# Designing a minibinder against an EssD-like domain protein

The target is a type VII secretion system protein EssD-like domain-containing protein from Pseudomonadota: MTDAQNSIKASVGSKGAWDTALNGQLKPGAVYELSNGHKYVTDASGRVNKVEGTLSLNAMERNGYQQCAVGKCGAPKDEGGHLIAASLGGAGDKINIVPQASTLNRGDWRAMENEFRNALKEGKTVLVKIDLGYPAGGVRPNEFFVTAVIDGVEVTKRFKQ

The starting design is an 82-residue minibinder: MIKSMEKMEDGDKKYLEILLENENGDEFLVIVQAIKKEDGTYGLGYQIDSEGDAVIDEEIEEKIKEILKEYDDEMRKKLYSN

Co-folded model of the target and the binder:
Amino acid sequence: MTDAQNSIKASVGSKGAWDTALNGQLKPGAVYELSNGHKYVTDASGRVNKVEGTLSLNAMERNGYQQCAVGKCGAPKDEGGHLIAASLGGAGDKINIVPQASTLNRGDWRAMENEFRNALKEGKTVLVKIDLGYPAGGVRPNEFFVTAVIDGVEVTKRFKQ
Amino acid sequence: MIKSMEKMEDGDKKYLEILLENENGDEFLVIVQAIKKEDGTYGLGYQIDSEGDAVIDEEIEEKIKEILKEYDDEMRKKLYSN
Repeated sequence: MTDAQNSIKASVGSKGAWDTALNGQLKPGAVYELSNGHKYVTDASGRVNKVEGTLSLNAMERNGYQQCAVGKCGAPKDEGGHLIAASLGGAGDKINIVPQASTLNRGDWRAMENEFRNALKEGKTVLVKIDLGYPAGGVRPNEFFVTAVIDGVEVTKRFKQ
Repeated sequence: MIKSMEKMEDGDKKYLEILLENENGDEFLVIVQAIKKEDGTYGLGYQIDSEGDAVIDEEIEEKIKEILKEYDDEMRKKLYSN
């Protein structure tokens, strides 16, 4: 059995044109290949457990409704966090948004994103792979494992929440 | 202070994009949505967008909350009208 049976191609959205396939319930055990070149893998529960792609400074529009909703709009200590920032070429669709602790999203996660942004501004290439860990139930990841390849040099980072 | 407040729609989903600016020229984007509270009444929920260069600490978030509270009626009119 190959991943081609569950391979889904979709276009990243924009304001006024958010694709329900990327902004609703995802298919379990699937590989989504987005028009920005990024790939998302879902687990048996339809949760994104891996994303990978080459970063760029071509900023994307964001689905603000989903960003707020994923973080439960003011629920204590969480917000909607993008797996790959829109300013780094990440999709604005819900597929790219997870519940993330605000202290992480605004803190060390943002610091990592700034490092990538600075590398891109210097003309370097940045390829990222993010693996997400989940507790047995729910849709909130409790771990992030980031592997970045910056001009061929690998850097790894791990975050818990 | 509020620089702009724009009502956004995605099908039947409504929210506000509110652009704030402090005296240093730092800009903050806030997303506001209608929420239904556990007691059955309707309220407002929000998220501060963290992708800008400005650092968002507890002091800044509290100032933003104070501004949003001052404009509660205007936000409700935009989100609950029609």

The binder lays its β-sheet against a target helix bearing Gly64, Tyr65, Gln67 and Cys68. The site also includes target loop residues Lys15, Trp18 and Arg62, strand residues Glu79 and Gly80, and helical residues Arg106 and Arg110.

All structures and binding effects here come from computation rather than experiment. Each candidate is made from, and compared with, the best design so far, called the reference.

## 1. Glu9Lys + Gln33Ala + Gly45Thr

What happens when these three binder strand positions change together?

Prediction: The candidate ranks better and becomes the reference. Binder Ala33 gives up the glutamine's hydrogen bond to the target Tyr65 backbone and its contact with Cys73, but still rests against Tyr65 and Cys68. Binder Thr45 meets target Cys68 and Lys72, where glycine offers little contact, while Lys9 only grazes target Trp18. Elsewhere, binder Asp10 gains target Asn63 and Gln66, and Ile35 reaches target Tyr65. The sheet may fit the helix better, though no single mutation can take the credit.

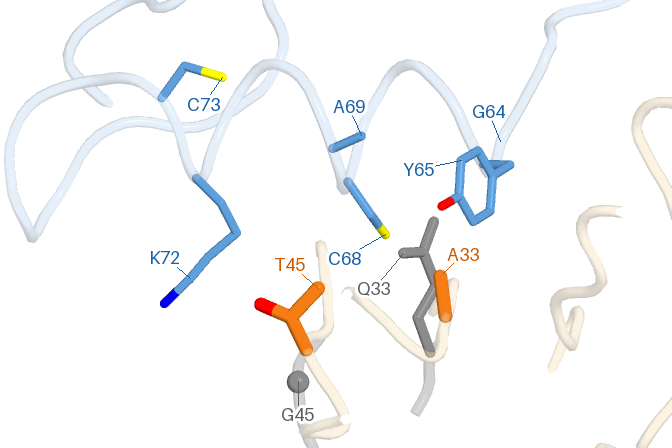
Gln33Ala + Gly45Thr, with old side chains gray, new ones orange, and target Gly64, Tyr65, Cys68, Ala69, Lys72 and Cys73 blue. These views use one predicted model apiece and draw its polar contacts as dashes; the discussion ignores those that don't recur across predictions.

## 2. Gly11Glu

How does a binder loop respond to glutamate in place of glycine?

Prediction: Gly11Glu is expected to be a much weaker binder and is dropped. The glycine has no steady target contact, and the glutamate only brushes target Thr20, so the contacts do not explain the result. The loop may need a backbone shape that glycine adopts more easily.

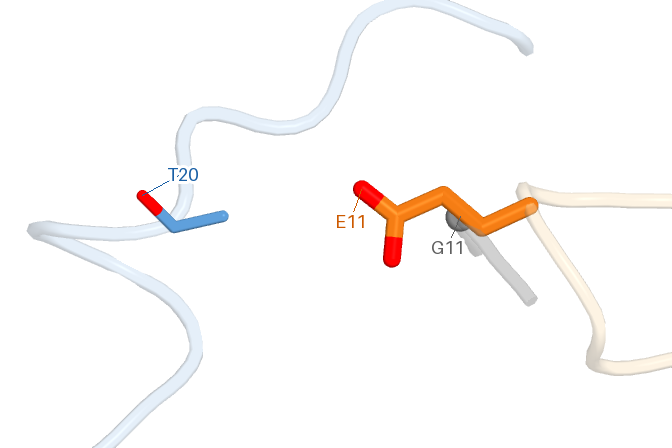
Gly11Glu beside target Thr20.

## 3. Glu51Leu

What follows from replacing an acid on the binder's fourth strand with leucine?

Prediction: Glu51Leu ranks worse, and the reference stands. Binder Glu51 forms a salt bridge with target Arg62, although it also lies near the like charge of target Glu113. Leucine finds no lasting partner. The bridge appears to be worth more than any relief from repulsion.

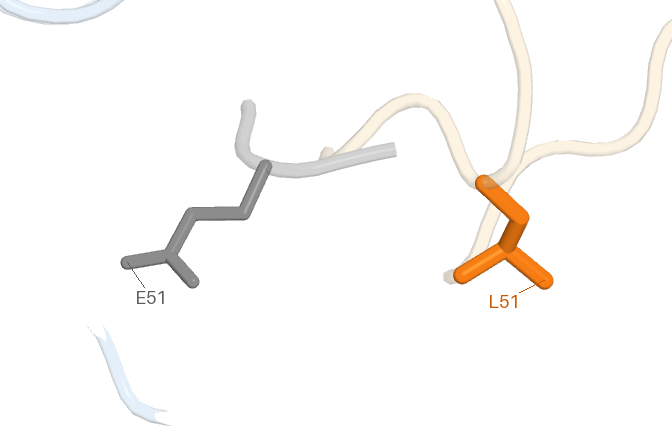
Glu51Leu, with the old binder laid onto the new pose and no target residue near enough to draw.

## 4. Asp10Tyr + Thr45Gly + Gly52Glu

How does the binder fare with a new ring, a restored glycine and a loop acid?

Prediction: This combination ranks far worse and is discarded. Binder Tyr10 lies against target Trp18, Asn23 and Tyr65 and keeps the hydrogen bond to Gln66, but loses the aspartate's bond to Asn63. Binder Gly45 surrenders the threonine's close fit with target Cys68 and Lys72, and Glu52 loses the backbone hydrogen bond to target Arg110. Any of these losses could contribute.

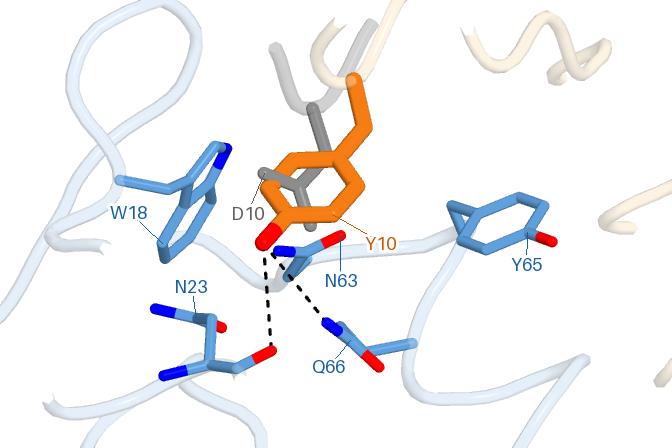
Asp10Tyr among target Trp18, Asn23, Asn63, Tyr65 and Gln66.

## 5. Lys13Pro + Gln47Gly + Glu61Asp

What do proline and glycine in the binder's sheet do alongside a shorter acid in its helix?

Prediction: A much weaker binder is expected, so the reference is unchanged. The candidate cannot be placed reliably on the target. In the reference, binder Lys13 leans on target Tyr65, Gln47 hydrogen-bonds to the target Gly80 backbone, and Glu61 pairs with target Arg106. Proline and glycine both tend to destabilize strands, so the sheet itself may suffer.

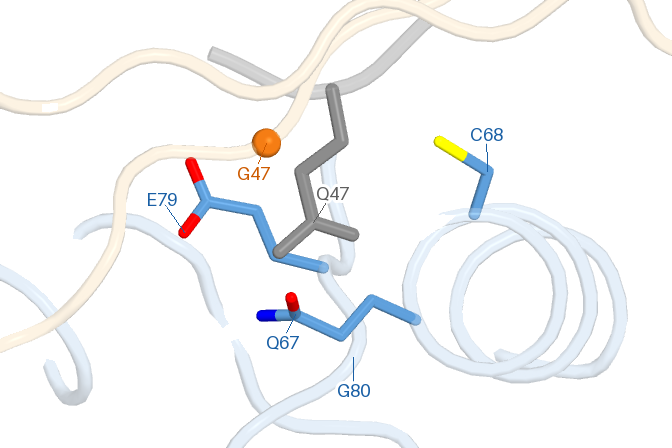
Gln47Gly with target Gln67, Cys68, Glu79 and Gly80.

## 6. Lys14Arg

What comes of exchanging one positive residue for another on the binder's second strand?

Prediction: Lys14Arg ranks about the same and is not adopted. Either side chain makes only glancing contact with target Tyr65, which suggests that this position contributes little directly.

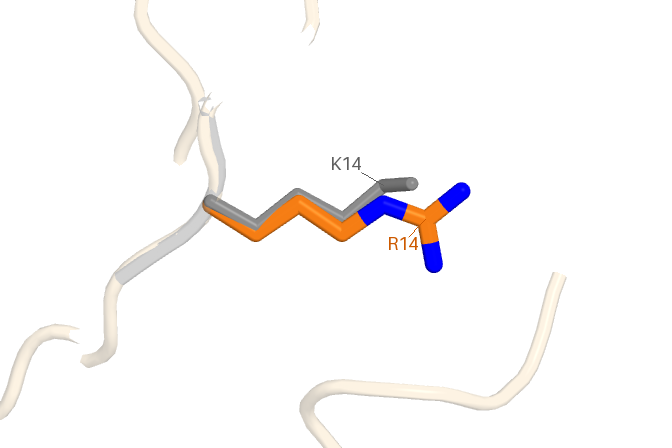
Lys14Arg, with no target residue close enough to be shown.

## 7. Gly52Ser

How does serine compare with glycine just after the binder's fourth strand?

Prediction: Gly52Ser leaves the ranking essentially unchanged, and the reference keeps glycine. The backbone hydrogen bond to target Arg110 survives, and binder Gln47 adds one to target Gln67. A small side chain seems tolerable here, whereas the glutamate in candidate 4, alongside other mutations, loses the Arg110 bond.

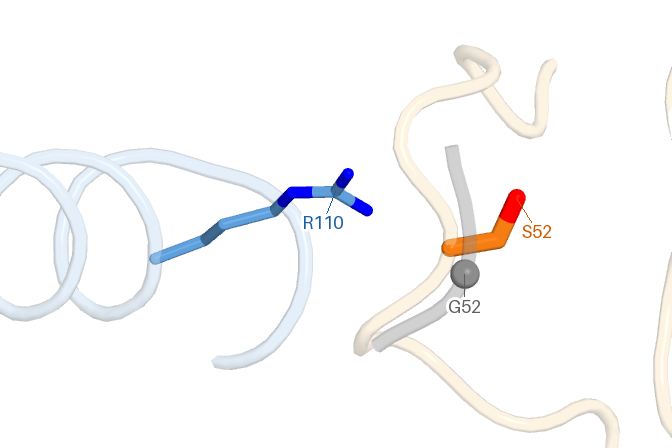
Gly52Ser next to target Arg110.

## 8. Tyr15Asn + Glu51Gln + Glu61Asp

Where does a binder with two new amides and a shortened acid rank?

Prediction: It ranks far worse and is set aside. No dependable bound arrangement emerges. The mutations remove the binder ring that covers target Gly64 and Tyr65, neutralize the partner of target Arg62, and shorten the partner of target Arg106. Candidate 3 suggests that losing the charge at binder position 51 is part of the cost.

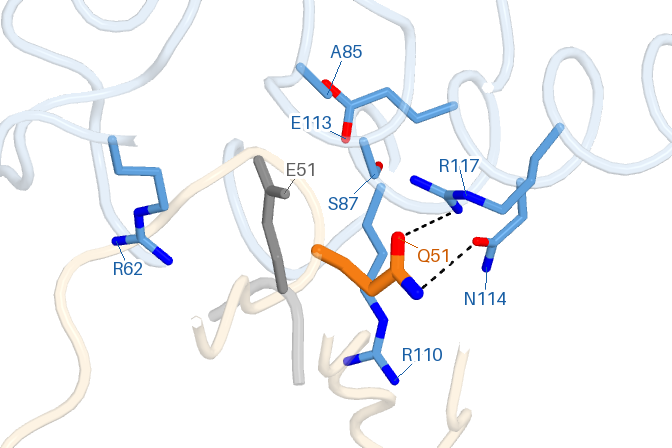
Glu51Gln with target Arg62, Ala85, Ser87, Arg110, Glu113, Asn114 and Arg117.

## 9. Ile35Val + Ile48Ala + Ser50Leu

What is the effect of redistributing hydrophobic bulk across the binder's sheet?

Prediction: The candidate is expected to be a far weaker binder and is not kept. Binder Val35 retains target Ala69 but no longer reaches Tyr65. Binder Ala48 loses faint contacts with target Glu79 and Arg106, and Leu50 trades a backbone hydrogen bond to target Arg110 for contact with Arg106. New hydrogen bonds from binder Glu51 to the backbone of target Ala86 and Ser87 apparently do not compensate.

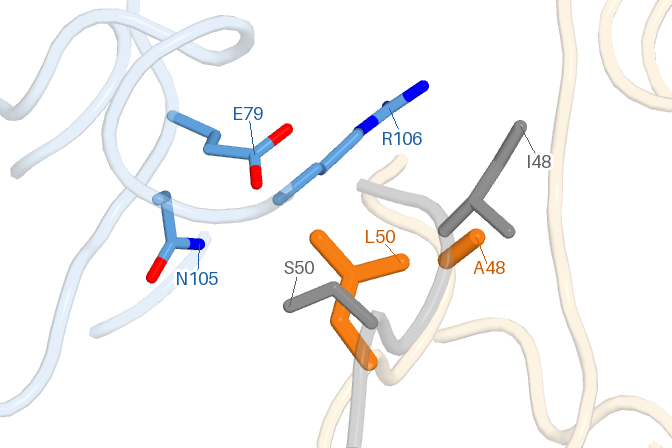
Ser50Leu + Ile48Ala near target Glu79, Asn105 and Arg106.

## 10. Lys14Phe + Ile31Val + Asp49Asn

What happens when the binder sheds two charges and trims an isoleucine?

Prediction: A stronger binder is expected, and all three mutations enter the reference. Binder Asn49 gives up the salt bridge with target Arg62, but stays against it and hydrogen-bonds to target Gln67. Binder Val31 keeps target Gly64 and Cys68, while Phe14 remains peripheral. Binder Ile35 gains target Cys68 and Lys72, and Ser50 gains a hydrogen bond to target Arg110. An amide can both donate and accept hydrogen bonds, which may suit position 49, but its effect is not isolated.

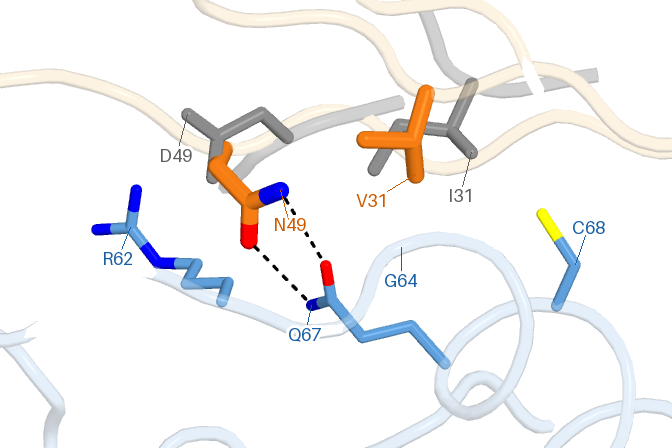
Ile31Val + Asp49Asn with target Arg62, Gly64, Gln67 and Cys68.

## 11. Met8Ala

How does shortening a methionine on the binder's first strand affect the ranking?

Prediction: Met8Ala ranks better and is carried forward. Both residues touch target Lys15, and the contact changes lie elsewhere. Binder Tyr15 gains a hydrogen bond to target Trp18 and contact with Asn63, while binder Gln47 shifts its packing from target Gly80 to Cys68. The smaller alanine plausibly leaves the tyrosine room to settle against the target loops.

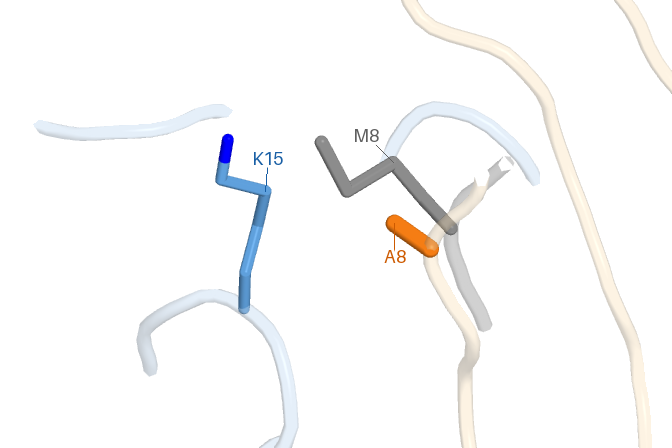
Met8Ala beside target Lys15.

## 12. Tyr15Ile + Ser50Asn + Ala54Glu

What results from changing two binder strands and a loop at once?

Prediction: The result ranks far worse, leaving the reference in place. Its position on the target is too uncertain to assign contacts. Isoleucine cannot reproduce the hydrogen bonds from binder Tyr15 to target Trp18 and the Arg62 backbone. Binder Ser50 and Ala54 both engage target Arg110 in the reference, so the cause could lie in either region.

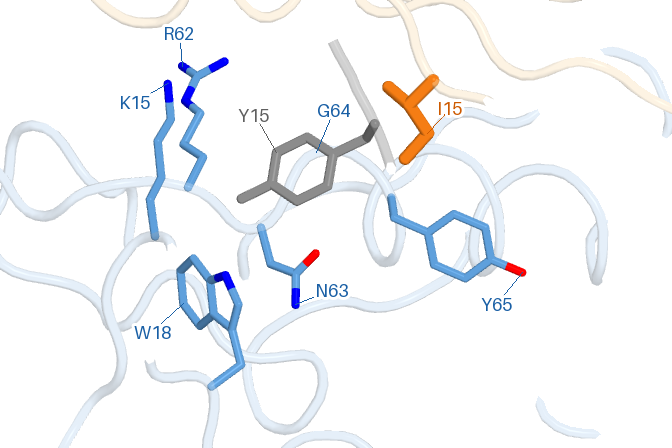
Tyr15Ile among target Lys15, Trp18, Arg62, Asn63, Gly64 and Tyr65.

## 13. Val31Ile + Glu51Arg + Ala54Gly

How does a charge reversal fare together with two small changes in size?

Prediction: This candidate is expected to be a much weaker binder and is dropped. Binder Ile31 adds contact with target Cys68, and Gly54 preserves the backbone bond to target Arg110. Binder Arg51, however, loses the salt bridge to target Arg62 and finds no replacement. Putting a positive charge near that arginine is a likely cause, consistent with candidate 3, though the other mutations may contribute.

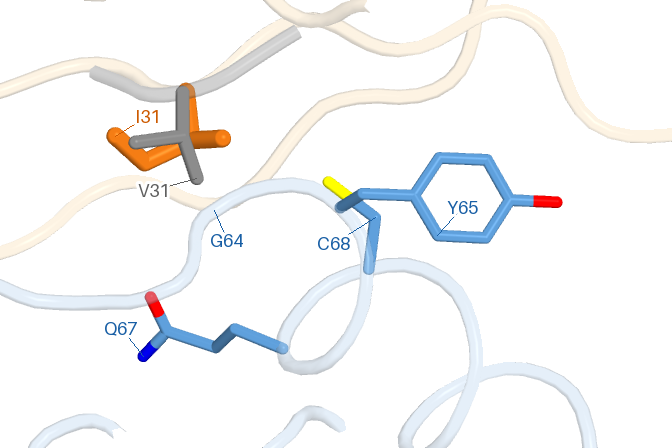
Val31Ile facing target Gly64, Tyr65, Gln67 and Cys68.

## 14. Ala33Ser

What does an added hydroxyl do on the binder's third strand?

Prediction: Ala33Ser ranks far worse, so alanine stays. Binder Ala33 sits snugly against target Tyr65 and Cys68, whereas serine only skims them. Nearby binder Ile35 also loses target Tyr65, Cys68 and Ala69. Burying a hydroxyl without a partner may be costly here. The starting glutamine is polar too, but is long enough to hydrogen-bond to the target backbone.

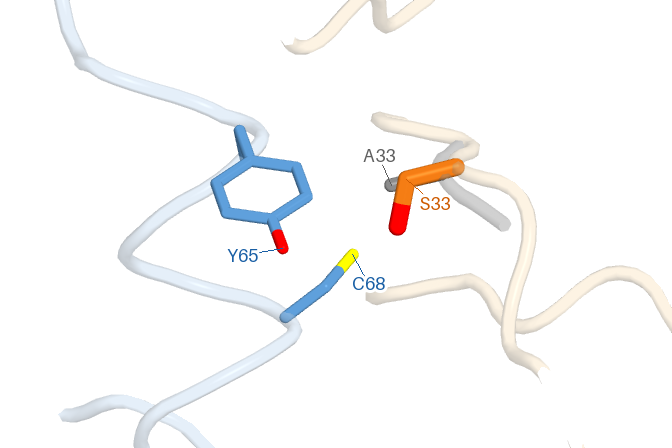
Ala33Ser with target Tyr65 and Cys68.

## 15. Ala54Trp

How does the binder respond to a large aromatic residue in this loop?

Prediction: Ala54Trp is expected to be a weaker binder and is not retained. The backbone bond to target Arg110 persists, but the ring adds no contact. Meanwhile, binder Tyr15 loses its hydrogen bonds to target Trp18 and Arg62 and its contact with Asn63. The added bulk may shift how the whole binder sits.

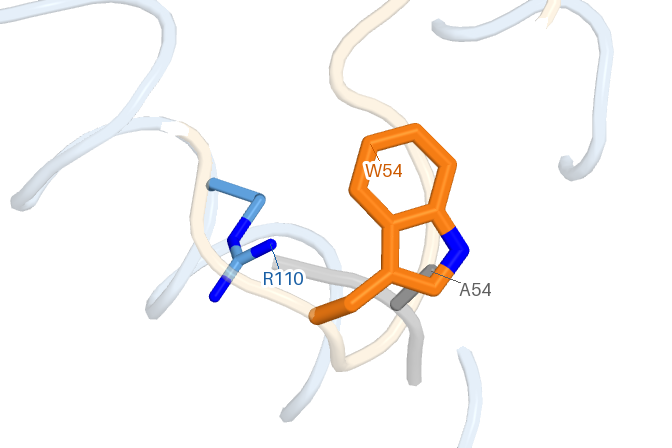
Ala54Trp near target Arg110.

## 16. Asp10Val + Phe14Tyr + Glu61Ile

What if two binder acids become hydrophobic and a phenylalanine gains a hydroxyl?

Prediction: The combination ranks far worse, and the reference holds. No trustworthy placement is found. Valine cannot make the hydrogen bonds from binder Asp10 to target Asn63 and Gln66, and isoleucine cannot form a salt bridge with target Arg106. These seem likelier causes than the change at peripheral binder position 14.

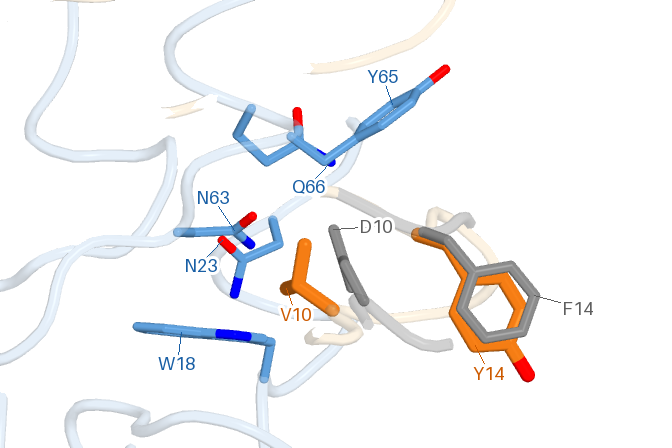
Asp10Val + Phe14Tyr, with the variant laid onto the earlier design's pose, beside target Trp18, Asn23, Asn63, Tyr65 and Gln66.

## 17. Asn49Leu

How does leucine compare with the similarly shaped asparagine on the binder's fourth strand?

Prediction: With Asn49Leu, a far weaker binder is expected, and asparagine is retained. Leucine still touches target Arg62 but cannot hydrogen-bond to target Gln67. Binder Tyr15 also loses target Trp18 and Asn63, and binder Glu17 loses its packing against target Lys15. Added packing elsewhere does not appear to compensate, suggesting that position 49 needs a polar group.

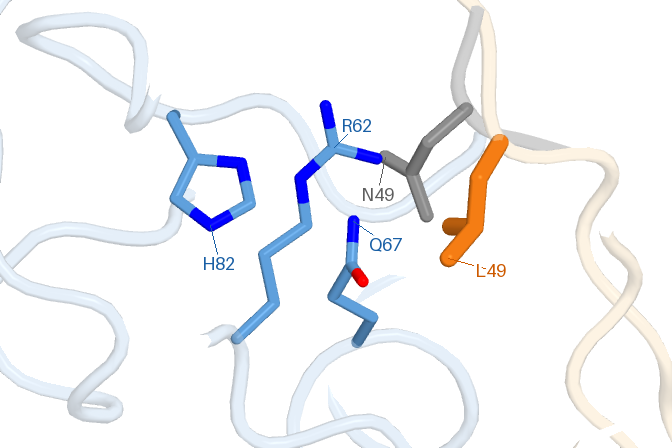
Asn49Leu with target Arg62, Gln67 and His82.

## The final design

The best design overall is candidate 11: MIKSMEKAKDGDKFYLEILLENENGDEFLVVVAAIKKEDGTYGLTYQINSEGDAVIDEEIEEKIKEILKEYDDEMRKKLYSN

It carries Met8Ala + Glu9Lys + Lys14Phe + Ile31Val + Gln33Ala + Gly45Thr + Asp49Asn. It ranks far better than the starting design, and its interface is predicted with confidence.

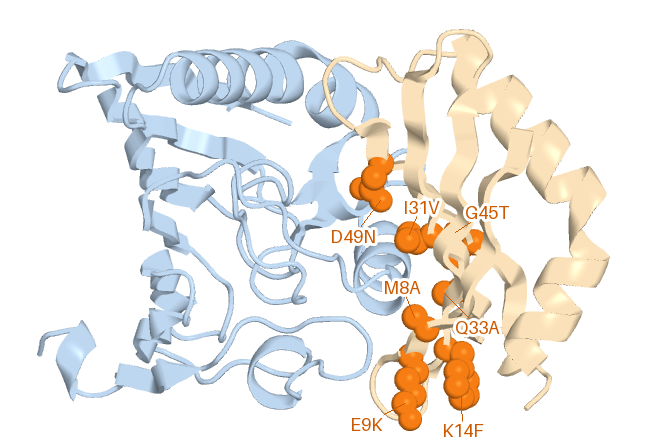
The whole final complex, with the target pale blue, the binder pale orange, and side chains that differ from the start as orange spheres.

## What this target wants from a binder

The predictions favor a close-fitting sheet over the target helix from Gly64 to Lys72. Binder Val31, Ala33, Ile35 and Thr45 supply that compact, largely nonpolar surface, with the clearest evidence for alanine at 33. Beside it, the favored binder has a small residue at 8, a tyrosine at 15 that both packs and hydrogen-bonds, and Asp10 bonded to target Asn63 and Gln66.

Along the binder's fourth strand, the predictions favor polar residues: Gln47 toward the target Gly80 backbone, Asn49 toward target Gln67, Ser50 toward target Arg110, and Glu51 toward target Arg62. Small binder residues at 52 and 54 offer their backbones to target Arg110, while binder Glu61 pairs with target Arg106. Support for binder positions 10, 15, 31, 35, 45, 47, 50 and 61 is less certain, because they change only in combinations.

The predictions disfavor serine at binder position 33, leucine at 49, loss of the negative charge at 51, tryptophan at 54 and glutamate in place of Gly11.